The target is a VOC family protein from Actinomycetes: MTNEFTLRGVMLPVEDLDTALHFYSDTLGWTLRFRDGDRYASLDAGVTTIALAAPVEQPVEGRPALPVKVRDVARAVAALSDAGVDILLAPVNGPDEVRAAVRDTAGNIISLYAPLEAAAVSGGLDV

The starting design is a 65-residue minibinder: QKKKPISGVKPKNPEMKELLEEMKKKGIYYYYDEDDYDDDDDDFFPFNSDFGRLLKKLKRFLRQQ

The predicted pose of the binder on its target:
Amino acid sequence: MTNEFTLRGVMLPVEDLDTALHFYSDTLGWTLRFRDGDRYASLDAGVTTIALAAPVEQPVEGRPALPVKVRDVARAVAALSDAGVDILLAPVNGPDEVRAAVRDTAGNIISLYAPLEAAAVSGGLDV
Amino acid sequence: QKKKPISGVKPKNPEMKELLEEMKKKGIYYYYDEDDYDDDDDDFFPFNSDFGRLLKKLKRFLRQQ
Repeated sequence: MTNEFTLRGVMLPVEDLDTALHFYSDTLGWTLRFRDGDRYASLDAGVTTIALAAPVEQPVEGRPALPVKVRDVARAVAALSDAGVDILLAPVNGPDEVRAAVRDTAGNIISLYAPLEAAAVSGGLDV
Repeated sequence: QKKKPISGVKPKNPEMKELLEEMKKKGIYYYYDEDDYDDDDDDFFPFNSDFGRLLKKLKRFLRQQ
């Protein structure tokens, strides 16, 4: 079996990133791994990574999600669909990754992702 | 842990300088490990921004050190 599902953390929906960072970083002491403006922050919470996502980065607004890395998103979605899994968002290409979303039996959001298959783009401004 | 902020990186060439200025303008904070630039290759990155693409571009410059 080469199609493995690897949990990479937890994504928590937040409304105001600075307020959330005050709680998770300043109060709880989790260290900032990276931040993308007011949209998103990643924190080292020990054995796992916590993503704080503003609405623009939430797969379903207001809902937490589990980021699960797969080798091939389209193949994973096809297999899950054949197994009767609720496909919430079909595979879509972003700037750097392919993503989809499914629901578990209780409605929890699973965000499937993989790097874009395209080789590293060399030359030009986008490299 | 030897992670360093990109806010302290000195650009080696004009292209890298433009990249760092763009990342700063976009409010990007990032910490990197000088000994392993790929330690976060499996990370879940922002999807609806250029963050991941800009970061990969920066890593190419950092590896040239």

The site lies mostly on the target's strands and loops, where aromatic F34 and Y40 sit among charged residues such as R8, R33, D36, E57, E97 and R99. The binder pairs a short strand with the target's R33 to R35, lays its loop from D42 to S49 across the site, and brings its second helix near the target's D96.

All structures and changes in binding here are a model's predictions, not laboratory measurements. Each trial swaps binder residues in the working design, the best so far, and is compared with it.

The first trial, S49N, ranks lower. The binder's loop serine hydrogen-bonds to the target's D36 and rests against its R39. Asparagine keeps the bond but loses R39, and the binder's Y30 and P46 come away from the target's F34. The larger side chain may shift the loop, and serine stays.

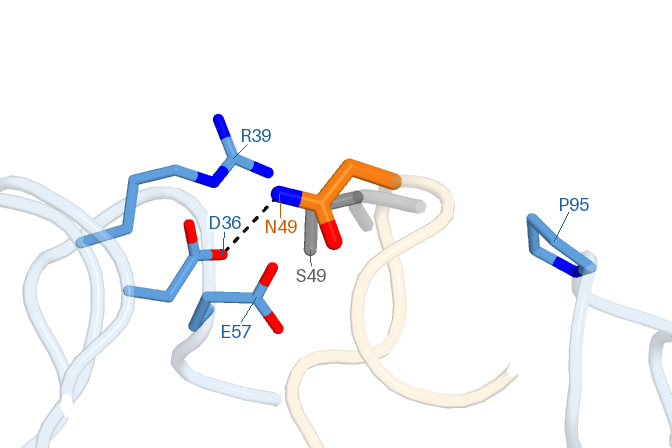
S49N near target D36, R39, E57 and P95, with the old side chain gray, the new one orange and target residues blue. These views use one predicted model apiece and draw its polar contacts as dashes; the text counts only contacts that most of the models share.

Y29Q/F44I ranks higher and becomes the working design. On the strand, glutamine keeps tyrosine's backbone hydrogen bond and packing with the target's R35. In the loop, phenylalanine lies against the target's M11, P67, R99, S111 and Y113, whereas isoleucine settles against R8, G9, T49 and P67. Both bond to target Y40 through the backbone.

Nearby, binder D42 gains a salt bridge to target R8 and binder D43 a hydrogen bond to target S42, though binder K56 loses its salt bridge to target D96. A compact, branched side chain may seat the loop better, but the swaps arrive together, so neither can take the credit.

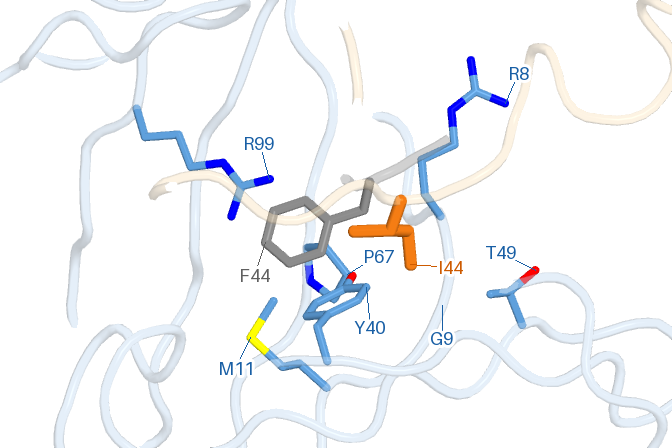
F44I with target R8, G9, M11, Y40, T49, P67 and R99.

With F45Y, the ranking is about the same. Either ring at this loop position packs against the target's F34 while the backbone hydrogen-bonds to its R99. The added hydroxyl finds no new partner, and the working design keeps phenylalanine.

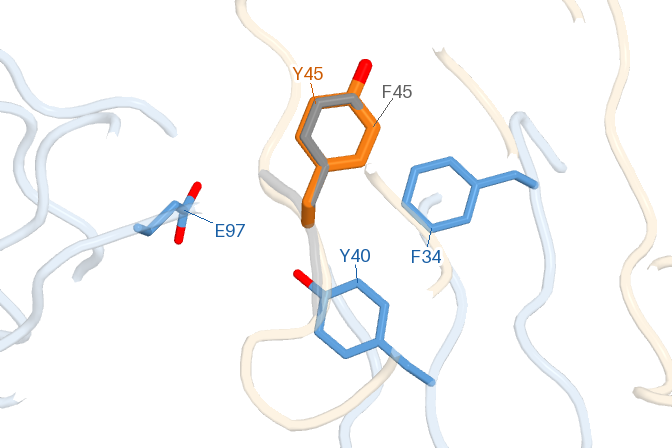
F45Y with target F34, Y40 and E97.

I28L ranks far worse and is dropped. This strand isoleucine only grazes the target's R35, D36 and G37. Leucine packs against D36, and binder D42 gains a backbone hydrogen bond to target R8, so the contacts do not explain the fall. Isoleucine branches close to the backbone and generally suits strands better, so it may be supporting the binder's own shape.

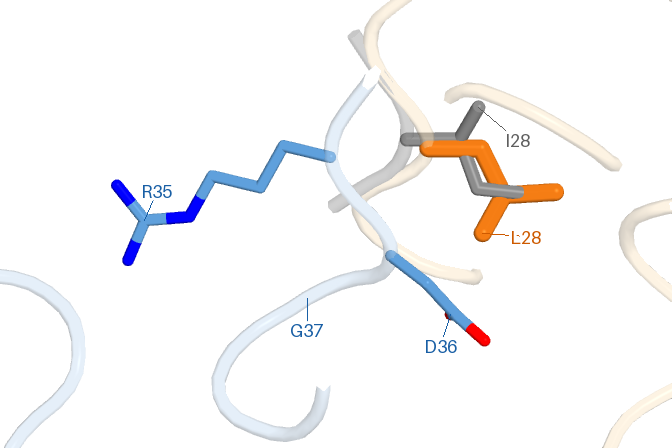
I28L with target R35, D36 and G37.

F45M leaves the ranking essentially unchanged and is not kept. Methionine preserves the packing on target F34 and the backbone bond to target R99, suggesting that a ring is optional here. Elsewhere, binder D42 gains a salt bridge to target K69, while binder I44 slips off target R8 and G9.

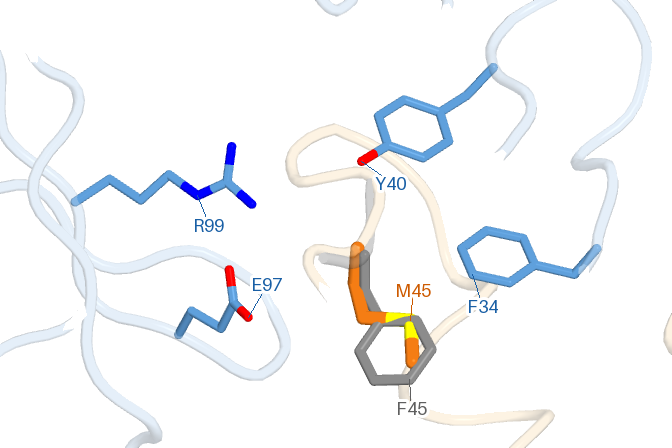
F45M with target F34, Y40, E97 and R99.

G27N also ranks about level, so glycine remains. This residue, just before the binder's strand, makes a backbone hydrogen bond with the target's G37. Asparagine makes the same bond, and its side chain adds no contact.

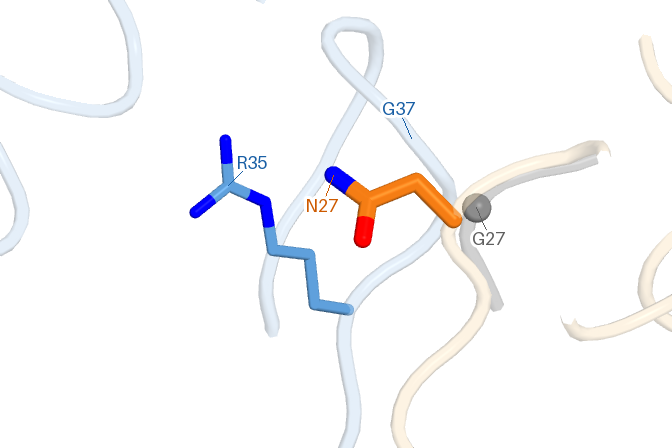
G27N with target R35 and G37.

F45L makes no appreciable difference to the ranking, and phenylalanine stays. Leucine, like tyrosine and methionine, covers the target's F34 and keeps the backbone bond to its R99. The position seems content with a range of sizeable, largely nonpolar side chains.

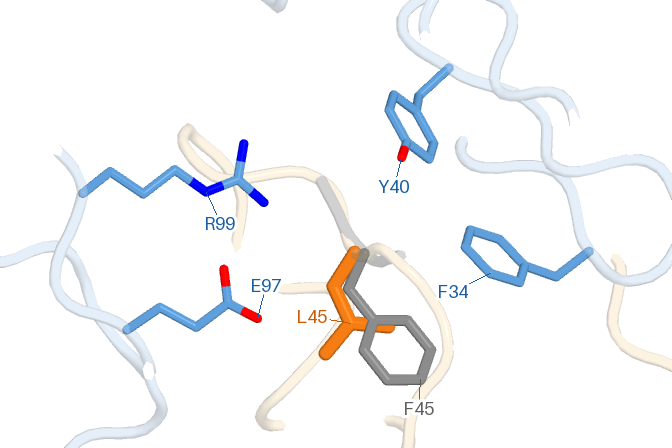
F45L with target F34, Y40, E97 and R99.

Y30T makes the design less likely to bind, by the model. The strand tyrosine packs against the target's F34, while threonine only brushes R33 and F34. The short, polar side chain probably covers the target's ring too poorly, and the swap is set aside.

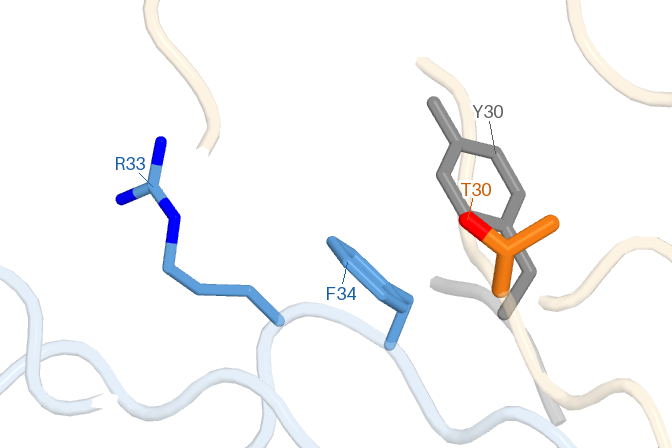
Y30T with target R33 and F34.

P46D ranks far lower and is discarded. Proline, in the middle of the binding loop, nestles against the target's F34, D36, Y40 and E57. Aspartate loses F34 and puts a negative charge beside the acidic D36 and E57. Repulsion is a likely cost, as is losing proline's restraint on the backbone. A new salt bridge from binder D40 to target R33 does not make up for the change.

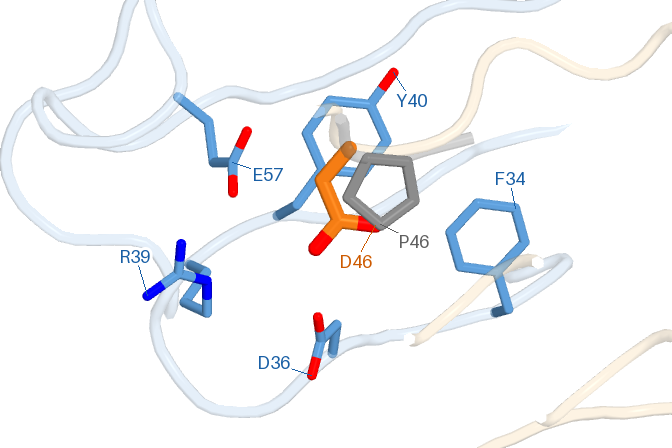
P46D with target F34, D36, R39, Y40 and E57.

Y30V ranks worse, and tyrosine is retained. Valine does reach the target's F34, although binder Q29 stops packing on target R35 and other strand contacts appear. Taken with threonine, this suggests that touching F34 is not enough, and that the breadth of an aromatic ring matters.

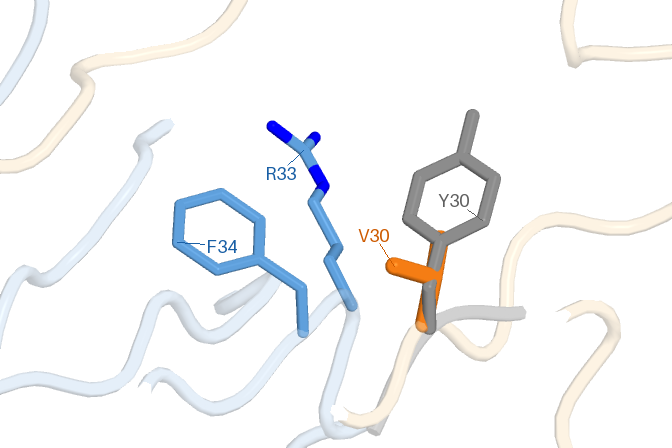
Y30V with target R33 and F34.

With P46F, the design ranks lower, so proline stays. Phenylalanine touches the same target residues and adds a backbone hydrogen bond to target E97. Earlier in the loop, however, binder D43 gives up its links to target R33 and S42 and takes over the salt bridge to target R8 from binder D42. Since both an acid and an aromatic fare worse, proline's compact, rigid shape may be what organizes this loop.

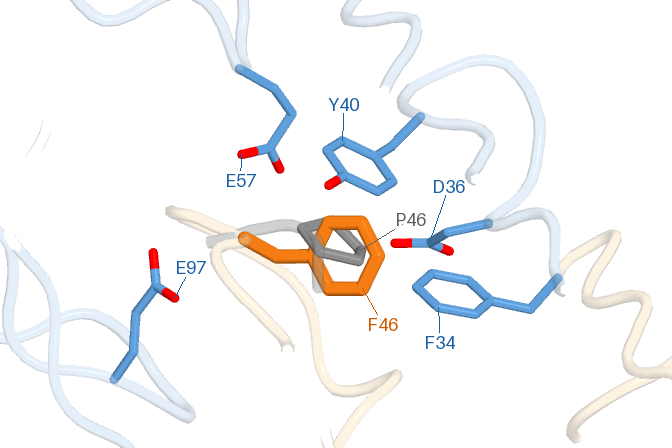
P46F with target F34, D36, Y40, E57 and E97.

F47L is less likely to bind, by the model, and is not carried forward. The loop phenylalanine spreads over the target's V92, N93, G94, E97 and R99. Leucine keeps the backbone bond to target E57 but packs only against R99, and binder D43 loses its bond to target S42. Being hydrophobic seems insufficient here, as the patch appears to need a broad, flat side chain.

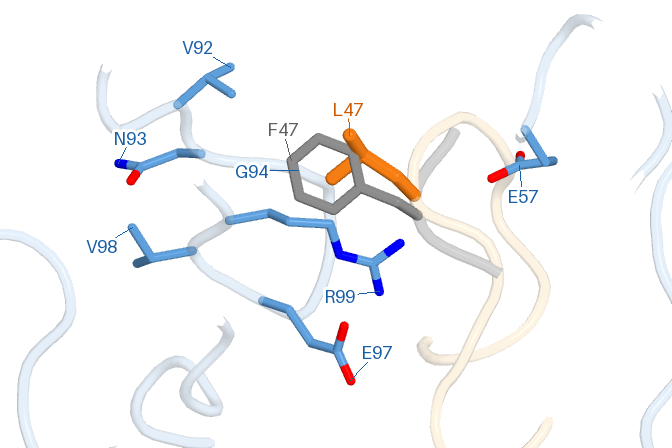
F47L with target E57, V92, N93, G94, E97, V98 and R99.

I44T/F47S ranks worse and is dropped. Threonine leaves isoleucine's niche around target R8, G9, T49 and P67, instead hydrogen-bonding to target R33 and touching F34. Serine abandons the patch around target V92 for D36 and Y40, with hydrogen bonds to D36 and, through its backbone, R99. The loop appears to sit differently, with polar bonds a poor substitute for the lost packing, though the two swaps' effects cannot be separated.

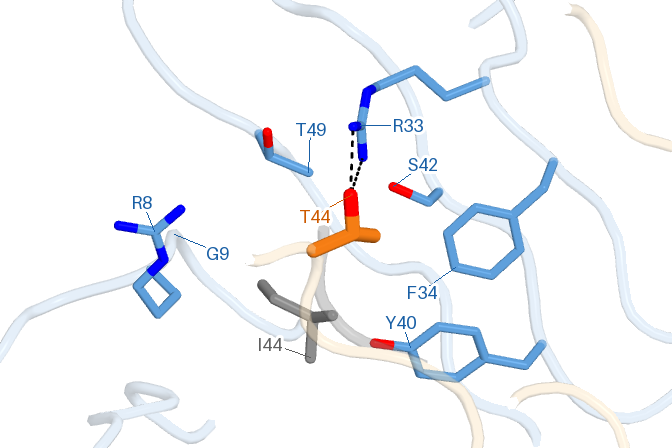
I44T with target R8, G9, R33, F34, Y40, S42 and T49.

G52R ranks better and joins the working design. Glycine, in the binder's second helix, scarcely reaches the target's D96. Arginine packs against D96 and forms a salt bridge with target E97, while binder R53 loses a backbone bond to D96. A long, positive side chain complements this acidic spot, and replacing glycine may also steady the helix.

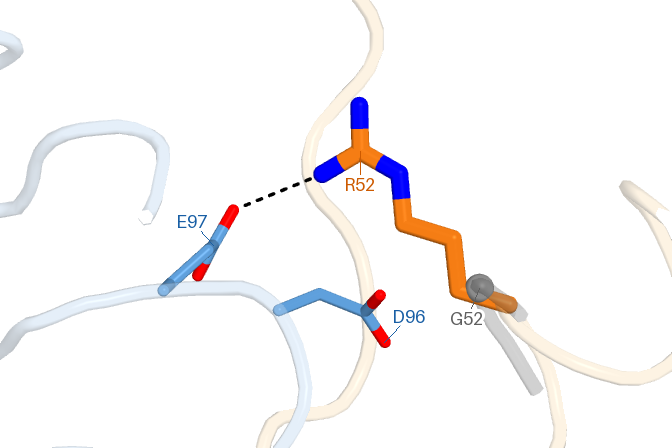
G52R with target D96 and E97.

I44F/F47T ranks far worse, leaving the working design as it is. Threonine at 47 hydrogen-bonds to target D36 and R99, much as serine does, and gives up the ring's packing. Phenylalanine at 44 loses isoleucine's contacts and only skims target R8 and Y113. Yet it packs extensively in the starting design, so the trouble may be a loop displaced without F47 as much as the residue at 44.

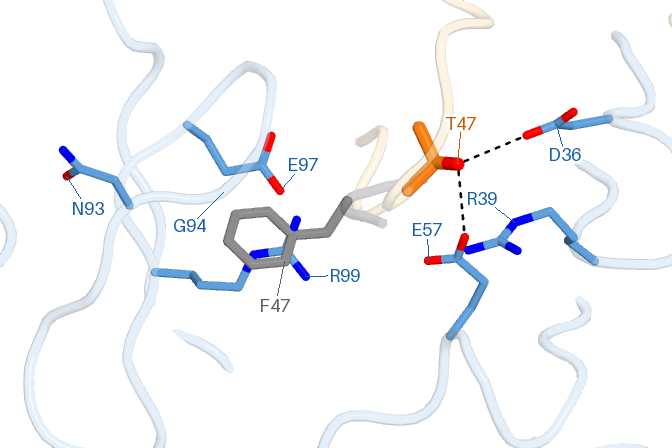
F47T with target D36, R39, E57, N93, G94, E97 and R99.

S49D/R52K ranks lower and is not adopted. Aspartate gains a salt bridge to target R39, but replaces serine's hydrogen bond to target D36 with a meeting of like charges. Lysine still lies against target D96 but lacks arginine's salt bridge to E97. Either swap could be responsible.

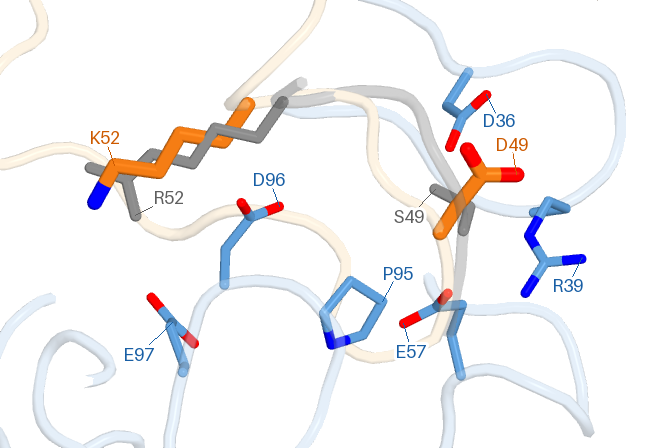
S49D/R52K with target D36, R39, E57, P95, D96 and E97.

The best design overall carries Y29Q/F44I/G52R, ranks far higher than the start and has a confidently predicted interface: QKKKPISGVKPKNPEMKELLEEMKKKGIQYYYDEDDYDDDDDDIFPFNSDFRRLLKKLKRFLRQQ

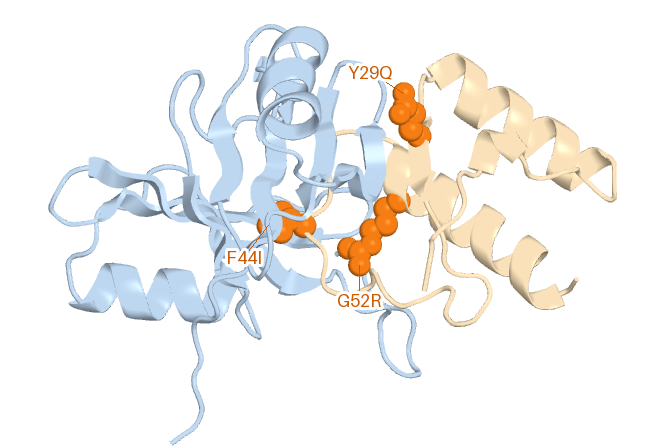
The final complex, with the target pale blue, the binder pale orange and side chains that differ from the start as orange spheres.

Against this target, the predictions favor a strand paired along the target's R33 to R35, followed by a closely packed loop. On the binder's strand, they favor isoleucine at 28 and an aromatic ring at 30 to cover target F34. In the loop, they favor proline at 46, a broad ring at 47 over the patch from target V92 to R99, and a small serine at 49 bonding to target D36. Isoleucine fits at 44, though its benefit is seen only together with Q29. Binder D42 and D43 supply acids for target R8 and R33, and arginine at 52 reaches target E97.

There is more freedom at binder position 27, which takes glycine or asparagine, and at 45, where each sizeable, largely nonpolar residue tried does about as well. The predictions argue against placing acids beside the target's D36 and E57, shrinking the binder's rings at 30 and 47, or trading the loop's packing for small polar side chains.